# Side chains at the interface of a minibinder and a TfoX/Sxy family protein

## The starting design

The target is a TfoX/Sxy family protein from Hyphomicrobiales, possibly a single domain of it, and the binder has 83 residues. Every structure and binding outcome here comes from computation, not experiment.

Target: MLDEDFLFEVFGPFGRVRLKRMFGGRAIYLDGLVVALEIGEVVYLKADAVTEDAFRDEGLDQFVYEAKGRVVRLPYWRCPEAAFDDAEALRPWIERARGASLRAEAAKAAKGPPKPRGPAKRPKSKTTPGSGQPTA

Starting design: SDEELIEEAKNPEELLRAILIILLRFGYISEDEYDELEEKGISDEVFQRFFDYLLDVDEDEDYGYKELEELFQLAVEKYAEIQ

Predicted starting complex, target first:
């Protein structure tokens, strides 16, 4: 894992950074939006159909989870490492990642909200038990 | 259990349904999204959706988070196995 101070230094100019541990590395959030993963000491930026060609044009690889001859491609692509030393060089890449994250959130909202989760977990907002009542 | 649902899948269709049942039961996807993903068949998309769930779960308020990570890993490994 990369040093947390390094990740805060690199991403901090662009918003409020939060890190979440996962898969032996971290997910990196700016202002509540996931923008990157750090896995195996490599930073991958969130992308989508709108932005992924910018990564392909630079020859940057997509993150894959590989098991026994099968790969699962996730929508995260290597961040150009030269950009870590220069916030202005990094800015367009961060904006692409933020845009991809915002579009993903908008797509989820357009599909309608998921069912509320049980109150033991999360941000909920739900009513008291007994909500299995019929509609109308 | 969710692990058994994944481990007992014998083909891509059963694995897809196992993943979708898990996501639906946790309230992460709607029934409409379940149907949409099921119609598409198994691909990177359902794993991307599962991964998005891991990113959305609040690790401070969800002491089962490590189990969710393990389910994702199990699902990918099973996908490799039945191909």
């Amino acid at each position: 894992m990369l040093d947390e101070d390094f990740l805060f230094e690199v991403f901090g100019p662009f918003g409020r950074v939060r890190l979440k541990r996962m898969f032996g590395g971290r997910a990196i959030y700016l202002d509540g939006l996931v923008v990157a993963l750090e896995i195996g000491e490599v930073v991958y930026l969130k992308a989508d159909a709108v932005t992924e060609d910018a990564f392909r044009d630079e020859g940057l690889d997509q993150f894959v989870y590989e098991a026994k001859g099968r790969v699962v491609r996730l929508p995260y692509w290597r961040c150009p490492e030269a950009a870590f030393d220069d916030a202005e060089a990094l800015r367009p890449w961060i904006e692409r990642a933020r845009g991809a994250s915002l579009r993903a959130e908008a797509a989820k909202a357009a599909k309608g909200p998921p069912k509320p989760r049980g109150p033991a977990k999360r941000p909920k907002s739900k009513t008291t038990p007994g909500s299995g009542q019929p509609t109308a | 259990s969710d692990e058994e649902l994944i481990e007992e899948a014998k083909n891509p269709e059963e694995l897809l349904r196992a993943i979708l049942i898990i996501l639906l039961r946790f309230g992460y996807i709607s029934e409409d999204e379940y149907d949409e993903l099921e119609e598409k068949g198994i691909s990177d998309e359902v794993f991307q959706r599962f991964f998005d769930y891991l990113l959305d779960v609040d690790e401070d308020e969800d002491y089962g988070y490590k189990e969710l990570e393990e389910l994702f890993q199990l699902a990918v490994e099973k996908y490799a196995e039945i191909q």

The binder lies against the target mainly through helices 4 and 5. On helix 4, Phe51 packs against target Met22, Phe23, Leu37, Leu74 and Tyr76. Helix 5 runs from target Lys20 past Phe23 to Val72 and Arg70. At the rim, binder Glu36 and Asp56 form salt bridges with target Lys111 and Lys108.

Each set of substitutions is made on the working design, the best so far, and is carried forward only if it improves on it.

## Helices 4 and 5 against the target's strands and loops

Y79W+A80Y alters the end of helix 5, where Tyr79 hydrogen-bonds to target Arg70 and packs on it and Val72, while Ala80 touches target Ala67 and Arg70. This variant is predicted to bind worse. Trp79 keeps the packing without the hydrogen bond, and Tyr80 lies against target Lys68, Gly69 and Arg70. Two large rings may crowd this turn, though their effects cannot be separated.

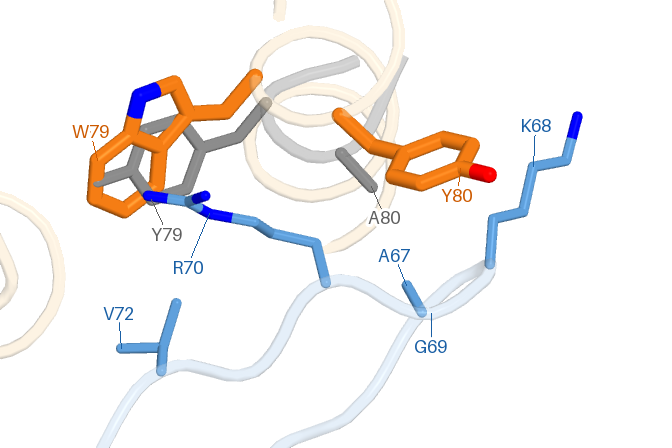
A80Y and Y79W near target Ala67 to Arg70 and Val72, with old side chains gray, new ones orange and target residues blue. Each close-up shows one of several predicted models, with close polar atoms joined by dashes; the text counts only contacts that most of the models share.

F47L+F51I+L54I changes three residues of helix 4. Phe47 rests on target Val72, Phe51 fills the hydrophobic patch, and Leu54 touches target Phe23 and makes a backbone hydrogen bond with Lys20. Predicted affinity stands far below that of the working design. No reliable binding arrangement emerges. The replacements are still hydrophobic, so shape probably matters: isoleucine lacks a ring's broad face, and its β-branch suits a helix less well than leucine.

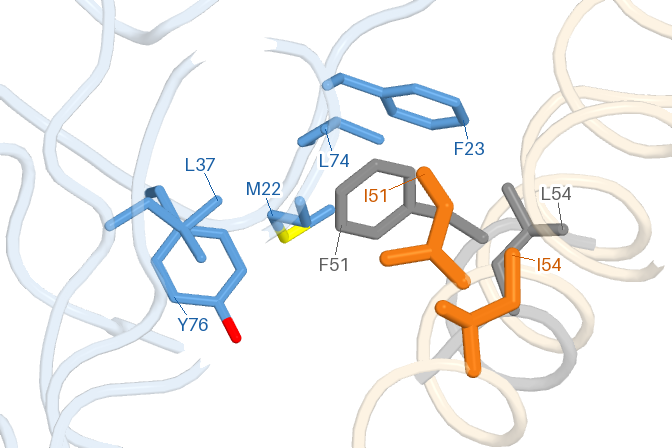
F51I and L54I with target Met22, Phe23, Leu37, Leu74 and Tyr76.

Y28R+F47M replaces a loop tyrosine that hydrogen-bonds to target Lys108, along with the ring on target Val72. The computed consequence is greatly weakened binding. Met47 still reaches Val72, but Arg28 finds no stable partner, and the binder shifts, losing Leu54's backbone bond. Arginine may be unwelcome near the target's lysines, and position 47 may need a rigid ring.

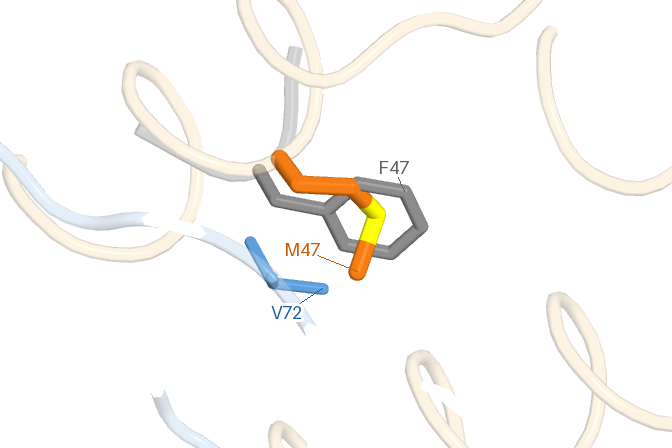
F47M beside target Val72.

## The rim and outlying positions

Y34F+D62T changes Tyr34 in helix 3, which has no stable target contact, and loop residue Asp62, which forms a salt bridge with target Lys121. According to the prediction, this variant binds better, and it becomes the working design. Neither new residue holds the target, though the binder shifts and its Glu33 now packs on target Lys111. The contacts do not explain the gain, but the Lys121 bridge appears dispensable.

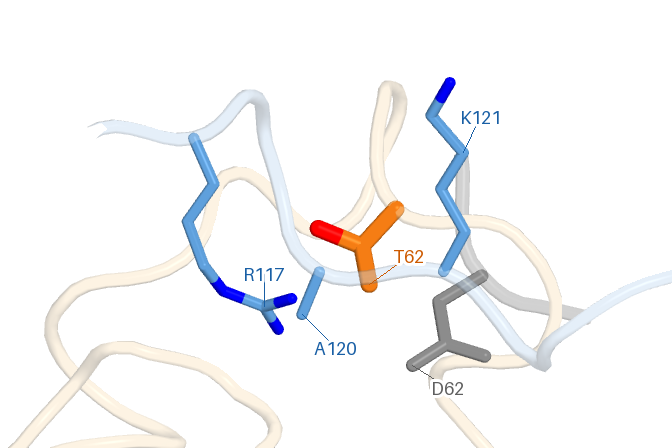
D62T with target Arg117, Ala120 and Lys121.

R25E+E69P+E70R alters Arg25 in helix 2 and Glu70 in helix 5, neither steadily touching the target, plus Glu69, which packs on target Met22 and Phe23 and hydrogen-bonds to the Phe23 backbone. The variant is expected to bind far worse. Glu25 only grazes target Arg117, binder Arg70 has no partner, and Pro69 retains just the Phe23 packing. Proline is the likeliest culprit, since it cannot make that hydrogen bond and tends to distort helices.

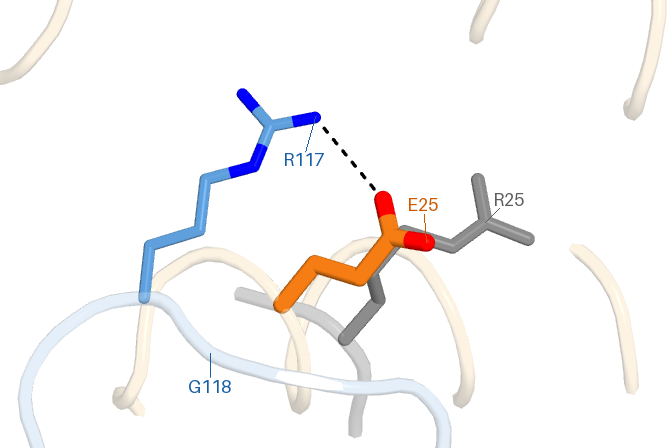
R25E near target Arg117 and Gly118.

S1D+E7F+E81L changes two N-terminal residues without stable target contacts, and Glu81 in helix 5, which pairs with target Lys68. Modelled affinity falls far below the working design's. Leu81 packs on target Arg70, while binder Trp-free helix 5 loses its Tyr79 contact there and Leu55 leaves target Val34. Losing the salt bridge may contribute, as may placing hydrophobic groups at probably exposed sites.

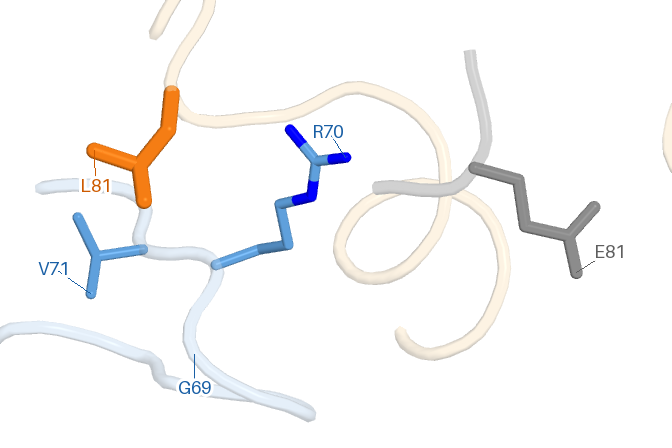
E81L near target Gly69, Arg70 and Val71, with the old binder overlaid on the new pose.

V57A+E77D shortens loop residue Val57, which makes a backbone hydrogen bond with target Lys20, and Glu77 in helix 5, which packs on target Lys68. The predicted result is much weaker binding. Ala57 keeps its bond, but Asp77 only brushes target Ala67, and binder Val76 loses that residue. Aspartate may be too short to reach Lys68, and it is also a poorer helix former.

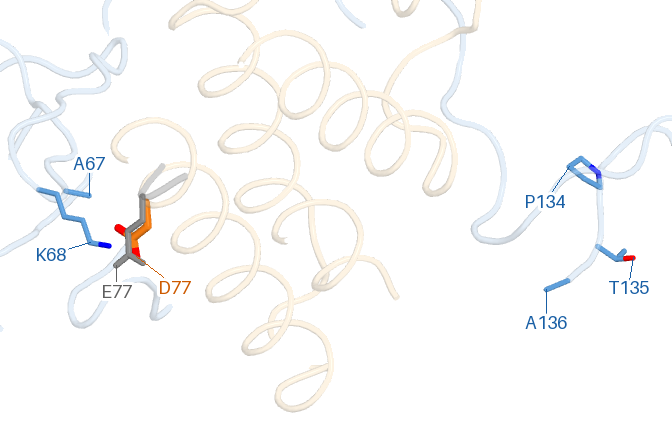
E77D with target Ala67, Lys68 and Pro134 to Ala136.

## Polar contacts around the hydrophobic patch

Y28F+D44E changes Tyr28, now just grazing target Lys108, and Asp44 in helix 4. Asp44 packs on target Val72 and Arg73, and binds Arg73 through both a backbone hydrogen bond and a salt bridge. The prediction has this variant binding worse. Phe28 meets target Pro116. Glu44 keeps the hydrogen bond but not the bridge, and binder Gln48 leaves target Leu74 and Pro75. The extra methylene may misplace the charge and nudge the helix.

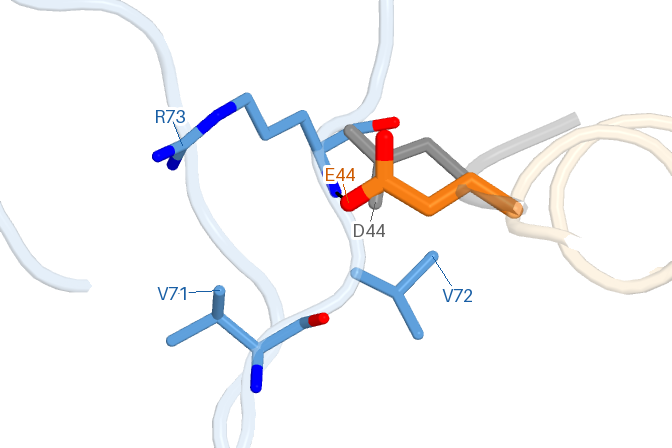
D44E with target Val71, Val72 and Arg73.

E33K+D52E+E69P alters Glu33, which lies on target Lys111, Asp52 in helix 4, which barely reaches target Lys46, and Glu69 at target Met22 and Phe23. This variant is predicted to bind far worse. Glu52 gains a salt bridge with Lys46 and a hydrogen bond to target Tyr76, but Lys33 loses contact and Pro69 again keeps only Phe23. Charge repulsion at 33 and proline at 69 plausibly outweigh the new bonds.

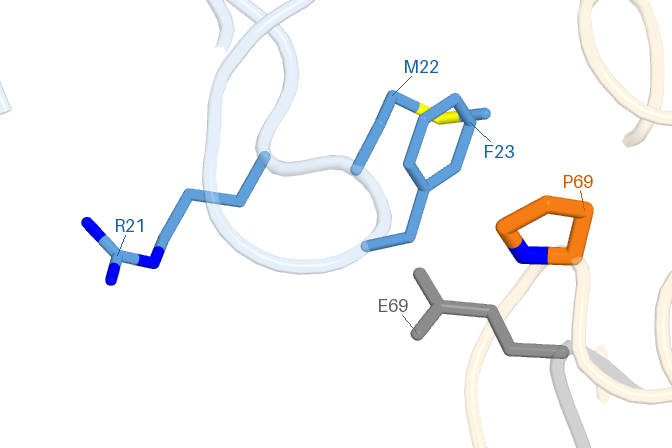
E69P with target Arg21, Met22 and Phe23.

## Helix 5 and the edge of the target's sheet

I21T+Y65L+Y79W changes Ile21 in helix 2, which has no steady target contact, binder Tyr65, which packs on target Lys20, and Tyr79, which packs on target Arg70. Computed affinity stands above that of the working design, which this variant replaces. Thr21 stays off the target and Leu65 keeps Lys20. Trp79 covers target Arg70 and Val72 and gains a backbone hydrogen bond with Arg70. Since Y79W also appeared in a design predicted to be weaker, the indole may help only in some settings, such as beside a small residue 80. The credit belongs to the trio.

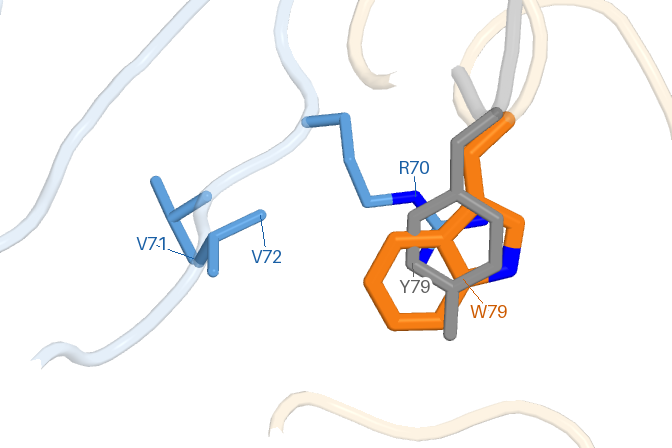
Y79W with target Arg70, Val71 and Val72.

V76I+A80G alters Val76, which packs on target Tyr65, Ala67, Arg70 and Val72, and Ala80, which touches target Lys68 and Arg70. The modelled consequence is roughly preserved binding, so the working design stays. Ile76 keeps Tyr65 and Val72, and Gly80 makes only faint contact. A new backbone hydrogen bond between binder Ile82 and target Arg70 may offset the lost packing.

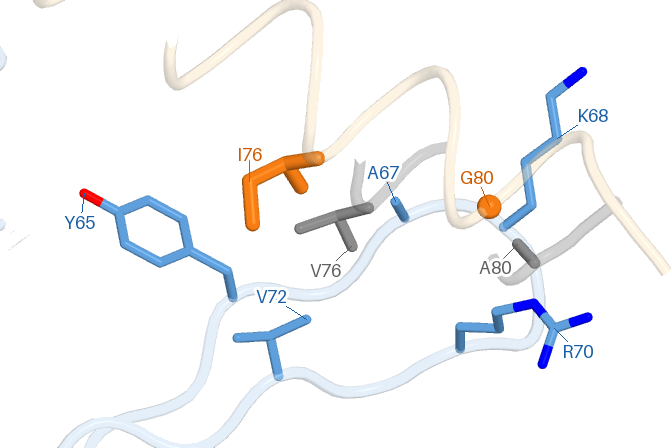
V76I and A80G with target Tyr65, Ala67, Lys68, Arg70 and Val72.

Y28D+Q73M replaces two marginal contacts, Tyr28 near target Lys108 and Gln73 in helix 5 near target Tyr65 and Ala67. According to the prediction, the variant binds worse. Asp28 finds no partner despite its charge. Met73 packs on target Phe23 and Tyr65, but binder Val76 and Glu77 lose contacts farther along, so a local gain may come at the cost of the helix's seating.

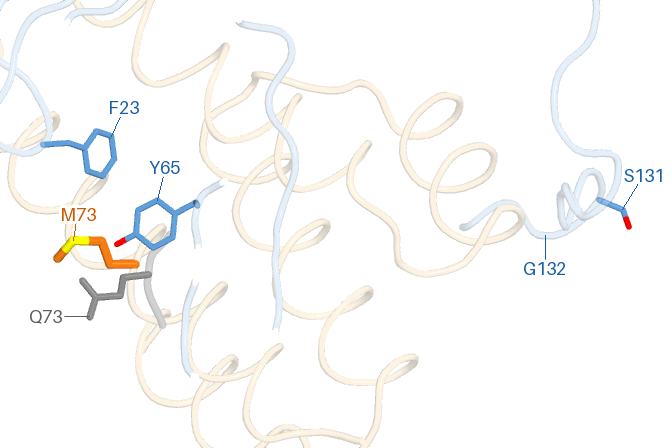
Q73M with target Phe23, Tyr65, Ser131 and Gly132.

## Side-chain size and charge across the interface

D44R+L54F+L71A changes Asp44, paired with target Arg73, Leu54, packed on target Met22 and Phe23, and Leu71 in helix 5, which has no stable target contact. The variant is expected to bind far worse. Arg44 hydrogen-bonds to the target Val71 backbone but sits near the like-charged Arg73, and binder Gln48 loses its bond there. Phe54 loses Phe23. Repulsion is a likely cause, and Ala71 may also loosen the binder's own packing.

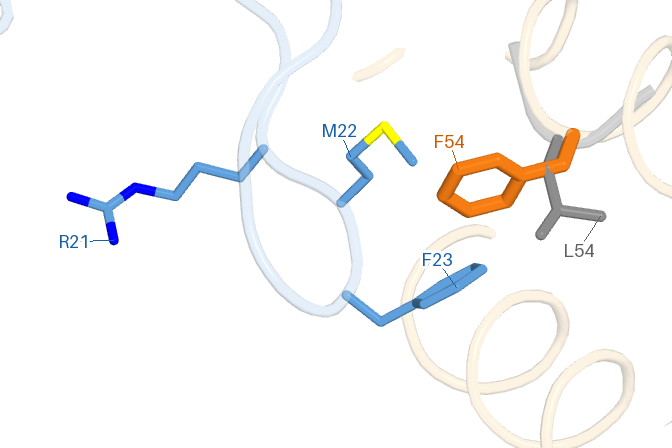
L54F with target Arg21, Met22 and Phe23.

G27F+Y53E+Y63Q alters residues facing the target's C-terminal stretch. Loop residue Gly27 grazes target Lys115, Tyr53 in helix 4 grazes Gly118 and Pro119, and loop residue Tyr63 packs on Pro119. Predicted affinity drops below the working design's. Glu53 gains a salt bridge with target Lys108, Phe27 adds little, and Gln63 loses contact. Removing the ring on proline, or the loop's flexible glycine, may cost more than the bridge returns.

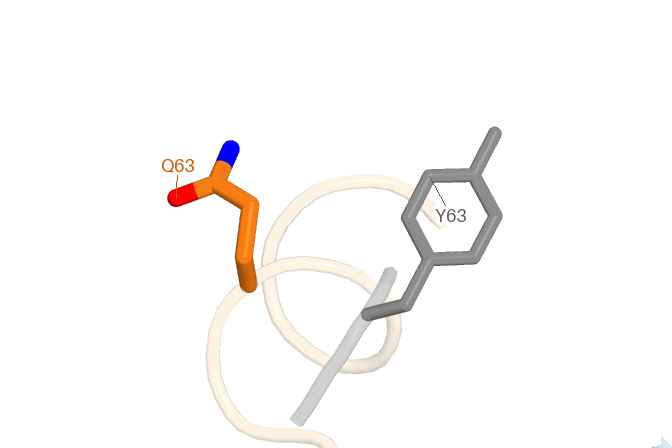
Y63Q, with the old binder overlaid on the new pose and no target residue near enough to draw.

E70W+Q73R changes binder Glu70, which has no steady target contact, and Gln73, which skims target Tyr65 and Ala67. The computed result is essentially unchanged binding, and the working design stays. Trp70 remains off the target and binder Arg73 skims the same pair, suggesting that both sites have room for these larger side chains.

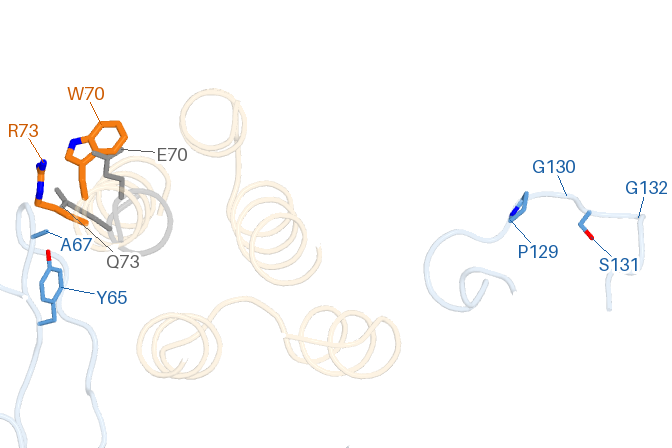
Q73R and E70W with target Tyr65, Ala67 and Pro129 to Gly132.

L55Y+D56E+L71I changes Leu71 and two residues of helix 4. Leu55 packs on target Met22, Val34 and Tyr76 and makes backbone hydrogen bonds with Lys20 and Tyr29. Asp56 pairs with target Lys108, close to Glu105. The prediction has this variant binding far worse. Tyr55 adds target Ala27 and Leu37, Glu56 keeps its pairing, Ile71 stays off the target, and Trp79 loses its backbone bond. The contacts hardly explain so large a drop, though crowding at 55 or disturbed packing at 71 is possible.

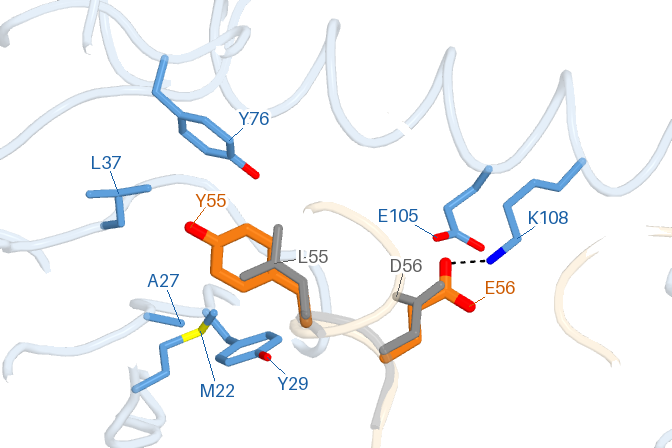
L55Y and D56E with target Met22, Ala27, Tyr29, Leu37, Tyr76, Glu105 and Lys108.

## What the target wants from a binder

The best design carries I21T+Y34F+D62T+Y65L+Y79W. It is predicted to bind far better than the start, with a confidently modelled interface.

Final design: SDEELIEEAKNPEELLRAILTILLRFGYISEDEFDELEEKGISDEVFQRFFDYLLDVDEDETYGLKELEELFQLAVEKWAEIQ

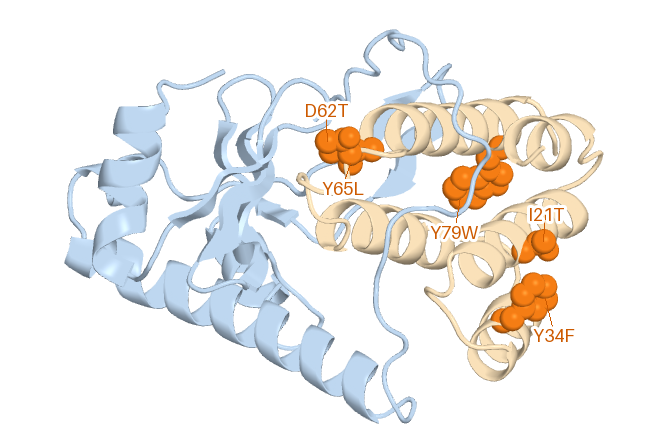
The final complex, with the target pale blue, the binder pale orange and side chains that differ from the start as orange spheres.

Because substitutions came in groups, preferences at single positions are inferences. The predictions favor rings at binder positions 47 and 51 and leucines at 54 and 55, covering target Val72 and the patch around Met22, Phe23, Leu37 and Leu74. Along helix 5, they favor Phe72 on target Phe23, valine or isoleucine at 76, and tryptophan at 79 beside a small residue 80, against target Arg70 and Val72.

Around this core, they favor acids of suitable reach: binder Asp44 for target Arg73, Glu33 and Glu36 for Lys111, Asp56 for Lys108, and Glu77 for Lys68. Binder Gln48 and Glu69 hold the target backbone at Arg73 and Phe23, and the binder's own backbone at 54, 55 and 57 bonds to target Lys20.

The predictions argue against proline at 69, positive charge facing the target's lysines and arginines, reshaping the hydrophobic residues of helix 4, and replacing Tyr28 or Leu71. An added contact is a poor guide by itself, since several designs gain one and are still predicted to bind more weakly.